# Side-chain swaps in a minibinder against a Deinococcus histidine kinase

The target was a histidine kinase from Deinococcus, possibly a single domain of it: MTFDTLDLRWESWEGEEDTVLVLVNGTPLVELVRRWEDVAAQATGERSLAGSYAGLPARFAAEIQTAWLGGSGGRVTLLGCECGEPGCWPLLARIEMDEQAVRWLDFQQPYREEKEADPLNPQRPPTPYWSYEGFGPFVFERAAYTQAVRSLGRASTDS

The starting minibinder was: MRSVRSVELKLEDGNIDYYRLEFDDGSTVDFRIRFDDDGRIIEVRAYDPEYQRDFARFLRRFRRLLRR

Predicted complex (target, then binder):
């Protein structure tokens, strides 16, 4: 059984809040999803939107500890918008856990599935659909996954 | 890249404020902000994401003005 490798760490930017860097098999998740989204985004004239994510900001560290370790099968936010508000442009995935493995699957950009009406312009056409069928799943060894997520909960090393 | 000309609060509905962002070329983006009971932002949604980069730049500035 071969597992994917997860590496998580805080990424620092001058004058900006730290964000989570998510590496899957050594590649940033943002880049993996960008490559996936390029086809649909180009087909809908939205090429600049592909991969327009950032890691979750540090103020969400506690939510990451509960949501990424929950194992309920519901979808959680793995990446958010570069504006600092993850709900603006989120990448969601379902997280399933068993005794040996944690799976990230059923990825979704909800604003490319949701057809919520704009109350200020209710005649706006619905947004295009983007499929994530075939993106992932990513399968991590349970203990390594838990350790990686827990490491984000420590604000500083030692003291 | 378009400059923001104005932002206007168009509708308040409970904990959700709805805004219209206008750029200097006259194009607009409608968006909403949902707050929790403590006034923290828990959702920001643009209804017209084709302007995502211009909108993201606006939100970065706008969000900082809302920090306490």
């Amino acid at each position: 059984m071969t597992f994917d490798t997860l590496d998580l760490r805080w990424e620092s930017w001058e004058g900006e809040e730290d964000t989570v860097l998510v590496l899957v098999n050594g590649t940033p998740l943002v880049e993996l999803v960008r490559r996936w989204e390029d086809v649909a985004a180009q087909a809908t004239g939205e090429r600049s939107l592909a991969g327009s994510y950032a890691g979750l900001p540090a103020r969400f560290a506690a939510e990451i500890q509960t949501a990424w370790l929950g194992g309920s099968g519901g979808r959680v936010t793995l990446l958010g918008c570069e504006c600092g508000e993850p709900g603006c442009w989120p990448l969601l995935a379902r997280i399933e856990m068993d005794e040996q493995a944690v799976r990230w699957l059923d990825f979704q950009q909800p604003y490319r599935e949701e057809k919520e009406a704009d109350p200020l312009n209710p005649q706006r056409p619905p947004t295009p659909y983007w499929s994530y069928e075939g993106f992932g799943p990513f399968v991590f060894e349970r203990a390594a996954y838990t350790q990686a997520v827990r490491s984000l909960g420590r604000a500083s090393t030692d003291s | 890249m378009r400059s923001v000309r104005s932002v206007e609060l168009k509708l308040e509905d409970g904990n959700i404020d709805y805004y219209r962002l206008e750029f200097d070329d006259g194009s607009t983006v409608d968006f909403r902000i949902r707050f929790d009971d403590d006034g923290r932002i828990i959702e920001v949604r643009a209804y017209d994401p084709e302007y995502q980069r211009d909108f993201a730049r606006f939100l970065r500035r706008f969000r900082r003005l809302l920090r306490r």

Every structure and outcome here was computed, and no affinity was measured.

1. A56→Q, compared with the starting binder, produced much tighter predicted binding. On the binder's helix, alanine had rested against target E82. Glutamine lay against target C81 instead, while binder R53 met target S48 and binder P49 met target P128. The longer side chain probably filled this spot better. This candidate became the parent sequence, the design that received the next swap.

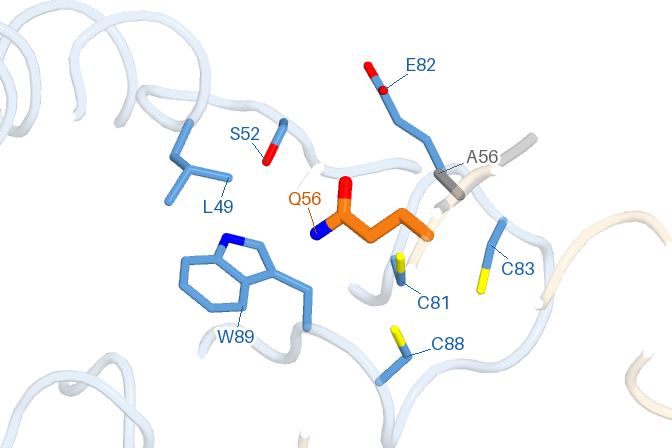
A56→Q near target C81 and E82, with the old side chain gray, the new one orange and target residues blue. The close-ups each come from a single predicted structure, whose polar contacts are dashed; a bond that most other predictions lack is treated as absent in the text.

2. Introduced into this binder, V44→Y was a major setback for predicted binding. Valine, on the fourth strand, had nestled against target C88 and formed a backbone-to-backbone hydrogen bond with target G87. The candidate could not be reliably placed on the target, so any explanation is tentative, but a ring may be too bulky where two backbones approach so closely. The swap was dropped.

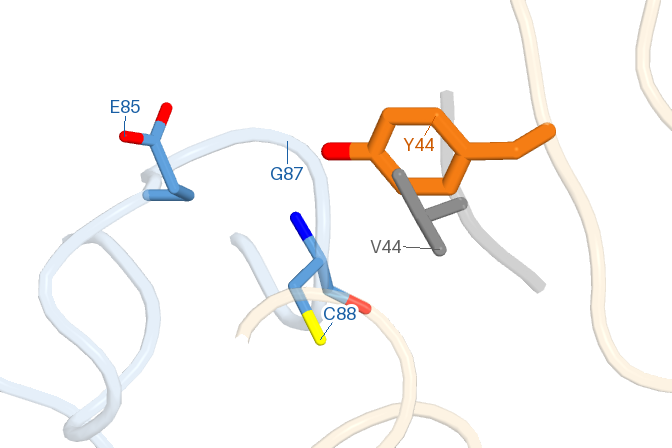
V44→Y with target E85, G87 and C88.

3. Basically, D30→Y pushed predicted binding neither up nor down. The third-strand aspartate had formed a salt bridge with target R124 but also sat near the like charge of target D118. Tyrosine gave up both and leaned on target L120 and N121. Losing an attraction and a repulsion together may have evened out. The parent sequence stayed.

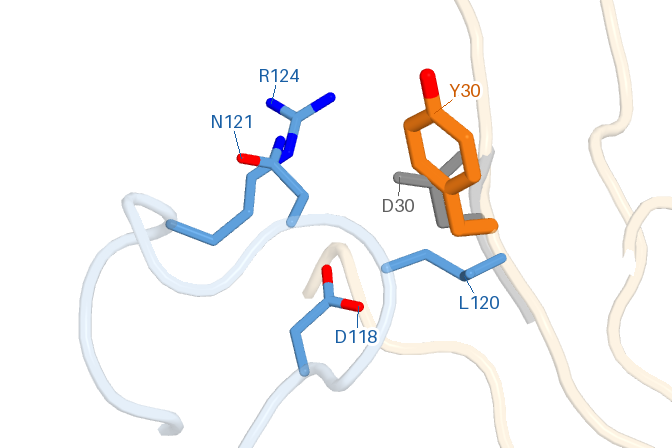
D30→Y with target D118, L120, N121 and R124.

4. In terms of predicted binding, E43→Y made the binder far inferior to the parent sequence. This fourth-strand glutamate had only grazed target G87 and Y111. Tyrosine settled against G87, but its binder neighbor V44 lost both the backbone bond to G87 and the contact with target C88. The ring plausibly displaced the strand, and the swap was discarded.

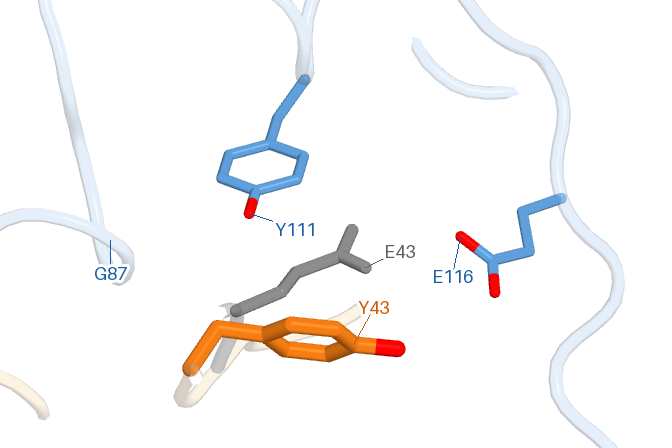
E43→Y with target G87, Y111 and E116.

5. Q52→E, compared with the parent sequence, produced much looser predicted binding. The helix glutamine had lain against target L49 and W89, and the candidate yielded no trustworthy model of the complex. Glutamate has nearly the same shape, so the likely cost was placing a charge against two hydrophobic side chains. Glutamine stayed.

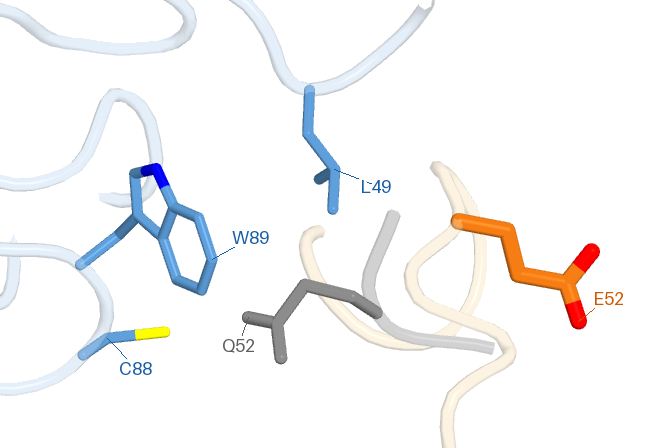
Q52→E, laid onto the earlier design's pose, with target L49, C88 and W89.

6. Introduced into this binder, P49→T was an improvement for predicted binding. In the loop before the helix, proline had touched target P128, whereas threonine touched both T127 and P128. Nearby, binder R45 gained contact with target E116 and binder Y47 with target P119. Removing proline's rigid ring may have let the loop settle better. This candidate became the parent sequence.

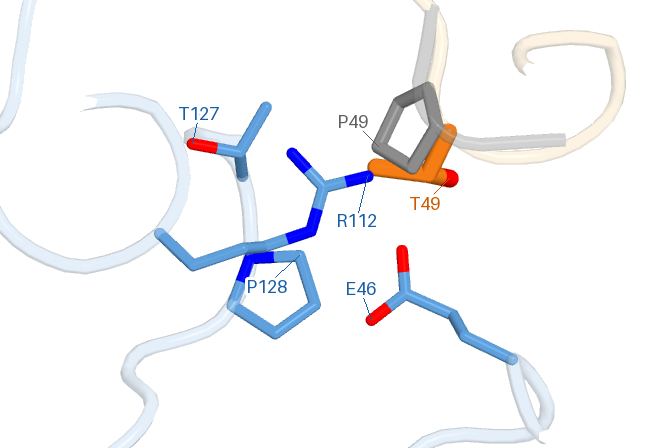
P49→T with target T127 and P128.

7. Basically, Q52→N pushed predicted binding sharply downward. Asparagine keeps glutamine's neutral amide but is one carbon shorter, and it lost target W89 and only brushed target L49. The backbone bond from binder V44 to target G87 also disappeared. Taken with the glutamate candidate, this suggested that position 52 needed both reach and neutrality. The swap was dropped.

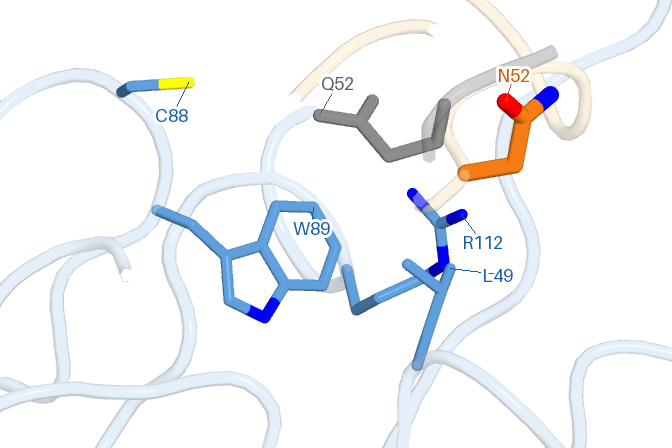
Q52→N with target L49 and W89.

8. In terms of predicted binding, R45→I left the binder far inferior to the parent sequence. From the fourth strand, arginine had rested on target Y111, formed a salt bridge with target E116, and hydrogen-bonded to target T127 and the backbone of target E114. Isoleucine kept only the Y111 contact. A hydrocarbon side chain cannot supply those polar bonds, which probably explained the loss. Arginine stayed.

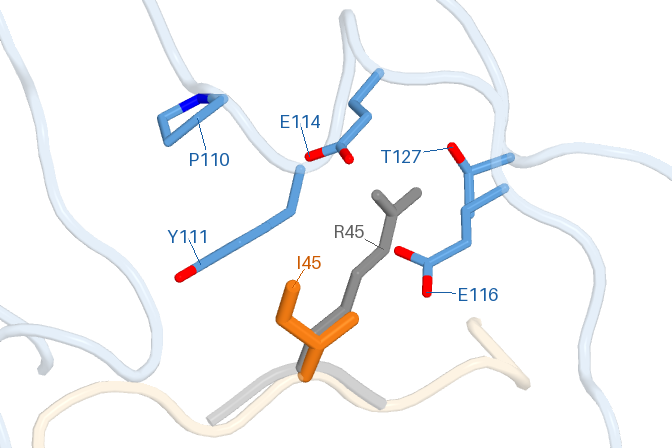
R45→I with target Y111, E114, E116 and T127.

9. R20→L, compared with the parent sequence, produced roughly equivalent predicted binding. The second-strand arginine had donated a hydrogen bond to the backbone of target L120, while leucine made no lasting contact. That bond apparently added little, as is common where water can compete for the same groups. The swap was not kept.

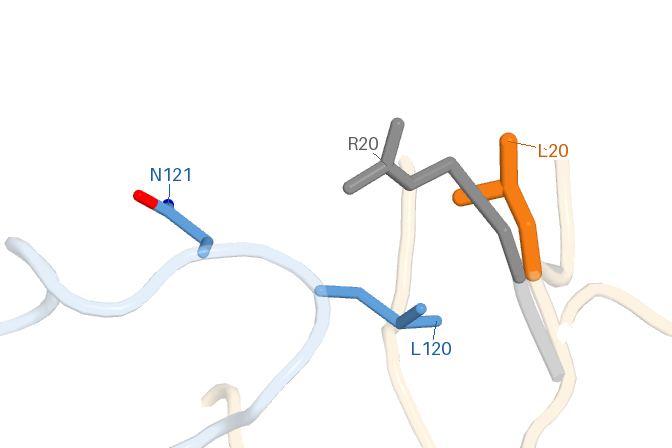
R20→L with target L120 and N121.

10. Introduced into this binder, I41→H was a setback for predicted binding. The loop isoleucine had lain against target E85, but histidine only skimmed E85 and G87, and binder R63 lost contact with target G84. A flat, polar ring may have fitted against this target loop less snugly than a branched hydrocarbon. The parent sequence was unchanged.

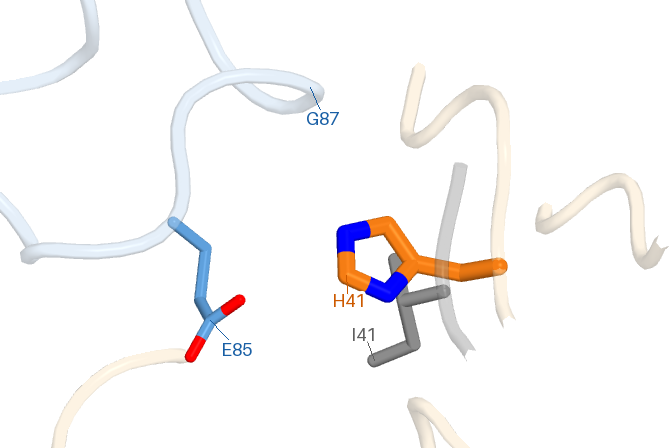
I41→H with target E85 and G87.

11. Basically, R45→A pushed predicted binding downward. Like isoleucine, alanine kept target Y111 but lost arginine's polar bonds, and binder Y47 also lost its hydrogen bond to target E116. Binder R32 and R34 formed new salt bridges with target E114 and E116, respectively, perhaps explaining why the drop was milder than with isoleucine. Arginine again stayed.

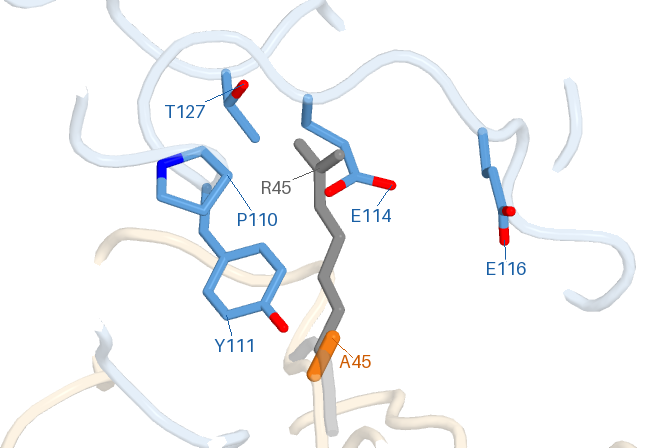
R45→A with target Y111, E114, E116 and T127.

12. In terms of predicted binding, L59→F made the binder superior to the parent sequence. The helix leucine had touched target C83 and C88, whereas phenylalanine lay against target E85. The broad ring may have covered that loop better, though the contacts alone did not explain the gain. This candidate became the parent sequence.

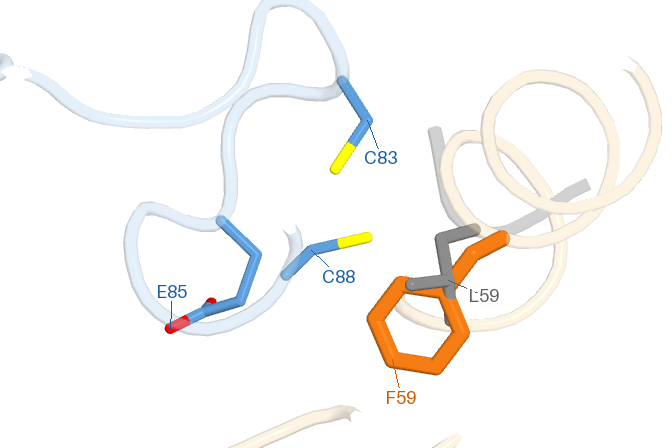
L59→F with target C83, E85 and C88.

13. L11→K, compared with the parent sequence, produced about the same predicted binding. On the first strand, leucine had been in only marginal contact with target L120, and lysine found no steady partner. A position so peripheral presumably had little to lose. The swap was not carried forward.

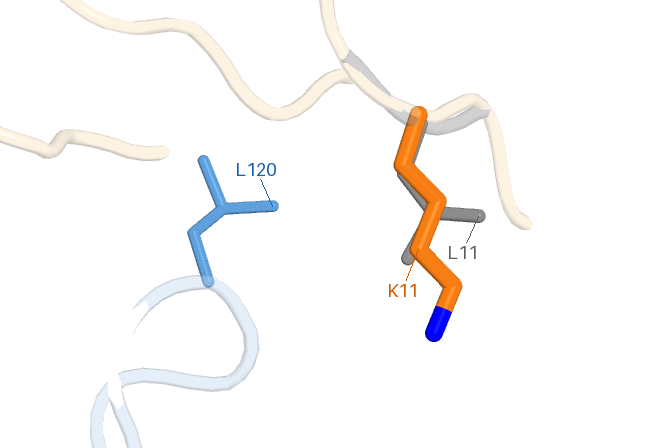
L11→K with target L120.

14. Introduced into this binder, F55→W was a large setback for predicted binding. The helix phenylalanine had only grazed target C88, and tryptophan made fuller contact with it. However, binder Q52 lost target W89, and binder T49 moved from target T127 and P128 to target L49 and R112. The bigger ring seemed to gain its contact by shifting its neighbors. Phenylalanine stayed.

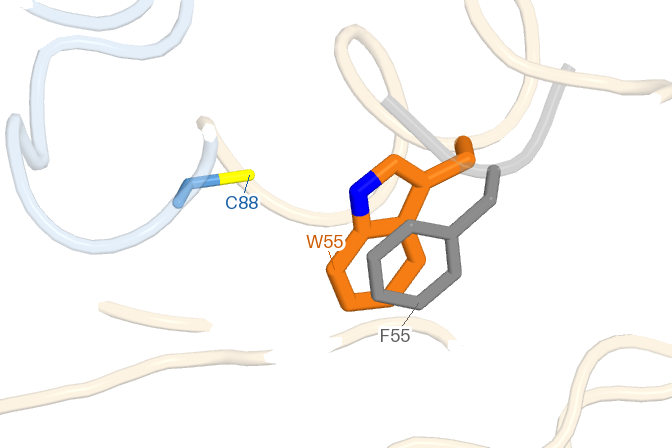
F55→W with target C88.

15. Basically, A46→L pushed predicted binding downward. The fourth-strand alanine had lightly touched target T127, and leucine held no stable contact with the target. Binder T49 again left target T127 and P128, this time for target E46 and R112. The added bulk probably acted indirectly, by reshaping the adjoining binder loop. The swap was dropped.

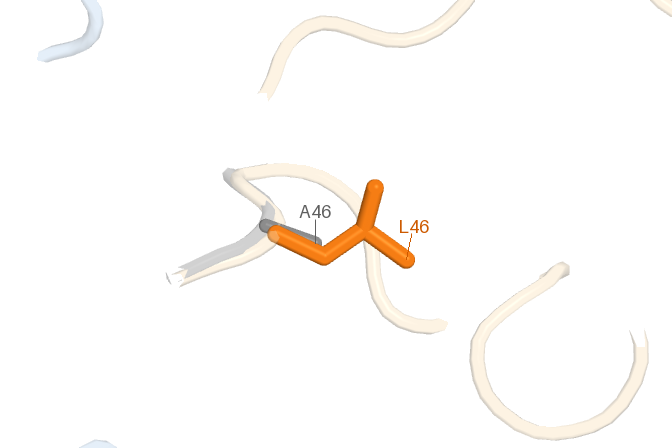
A46→L, with no target residue close enough to be drawn.

16. In terms of predicted binding, Q56→A made the binder inferior to the parent sequence. Restoring the original alanine left only faint contact with target C81 and C83. Binder R53 also lost target L49, and binder T49 lost target T127 and P128. This reversal supported the idea that glutamine's reach helped seat the helix, and glutamine stayed.

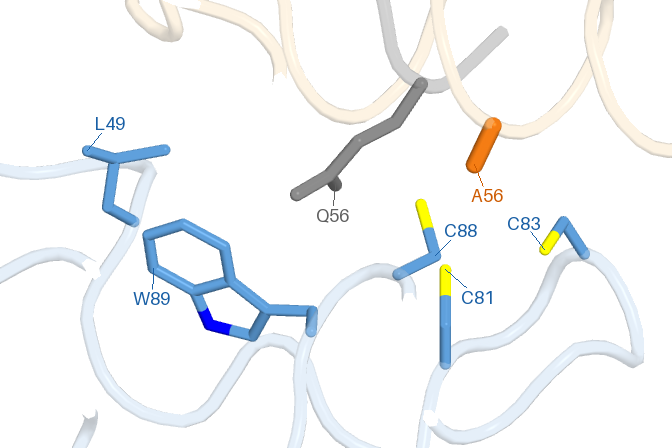
Q56→A with target C81 and C83.

17. D30→S, compared with the parent sequence, produced essentially equivalent predicted binding. Serine replaced the repulsion from target D118 with a hydrogen bond and still touched target L120, but it gave up the salt bridge to target R124. As with tyrosine, gains and losses appeared to cancel. The parent sequence was retained.

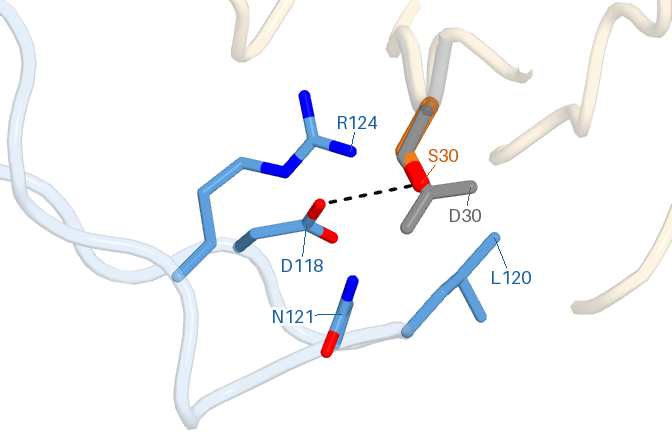
D30→S with target D118, L120 and R124.

18. Introduced into this binder, T49→R was a neutral change for predicted binding. Arginine kept target P128 but lost target T127, while binder R53 gained contact with target S52. The T127 contact thus seemed dispensable, consistent with the earlier gain having come from removing proline. The swap was not adopted.

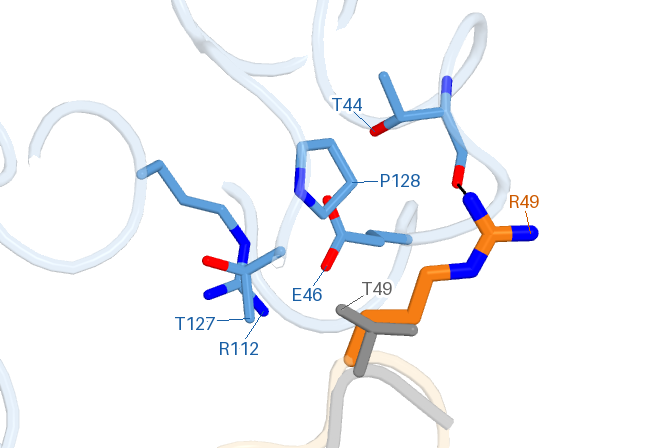
T49→R with target T127 and P128.

The best design carried P49→T + A56→Q + L59→F. It had a confidently modelled interface and was predicted to bind far better than the starting binder.

Its sequence was: MRSVRSVELKLEDGNIDYYRLEFDDGSTVDFRIRFDDDGRIIEVRAYDTEYQRDFQRFFRRFRRLLRR

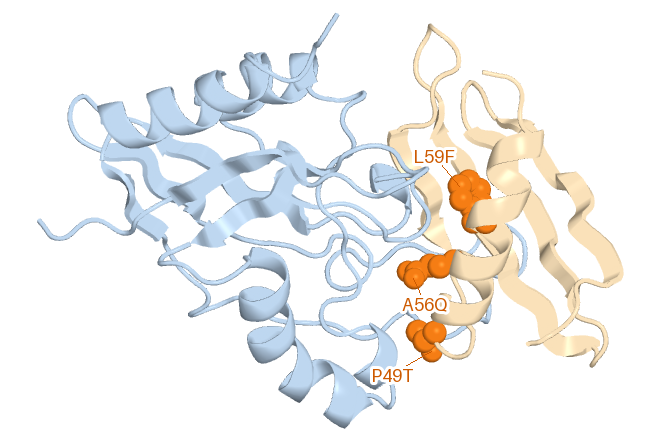
The final complex, with the target pale blue, the binder pale orange and the side chains that differ from the start as orange spheres.

Against this target, the predictions favored an interface carried by the binder's fourth strand and helix. On the strand, they favored a compact valine at 44, with its backbone bonded to target G87, and arginine at 45 to engage target E114, E116 and T127. On the helix, they favored long, neutral glutamines at 52, against target L49 and W89, and at 56, against target C81. Phenylalanine at binder position 59 and isoleucine at 41 suited the loop around target E85, and threonine or arginine served at binder position 49, beside target P128.

Binder positions 11, 20 and 30, near target L120, tolerated the swaps tried without gaining from them. The predictions argued against extra bulk at binder positions 43, 44, 46 and 55, a negative charge or shorter side chain at 52, nonpolar replacements at 45, histidine at 41, and a return to alanine at 56.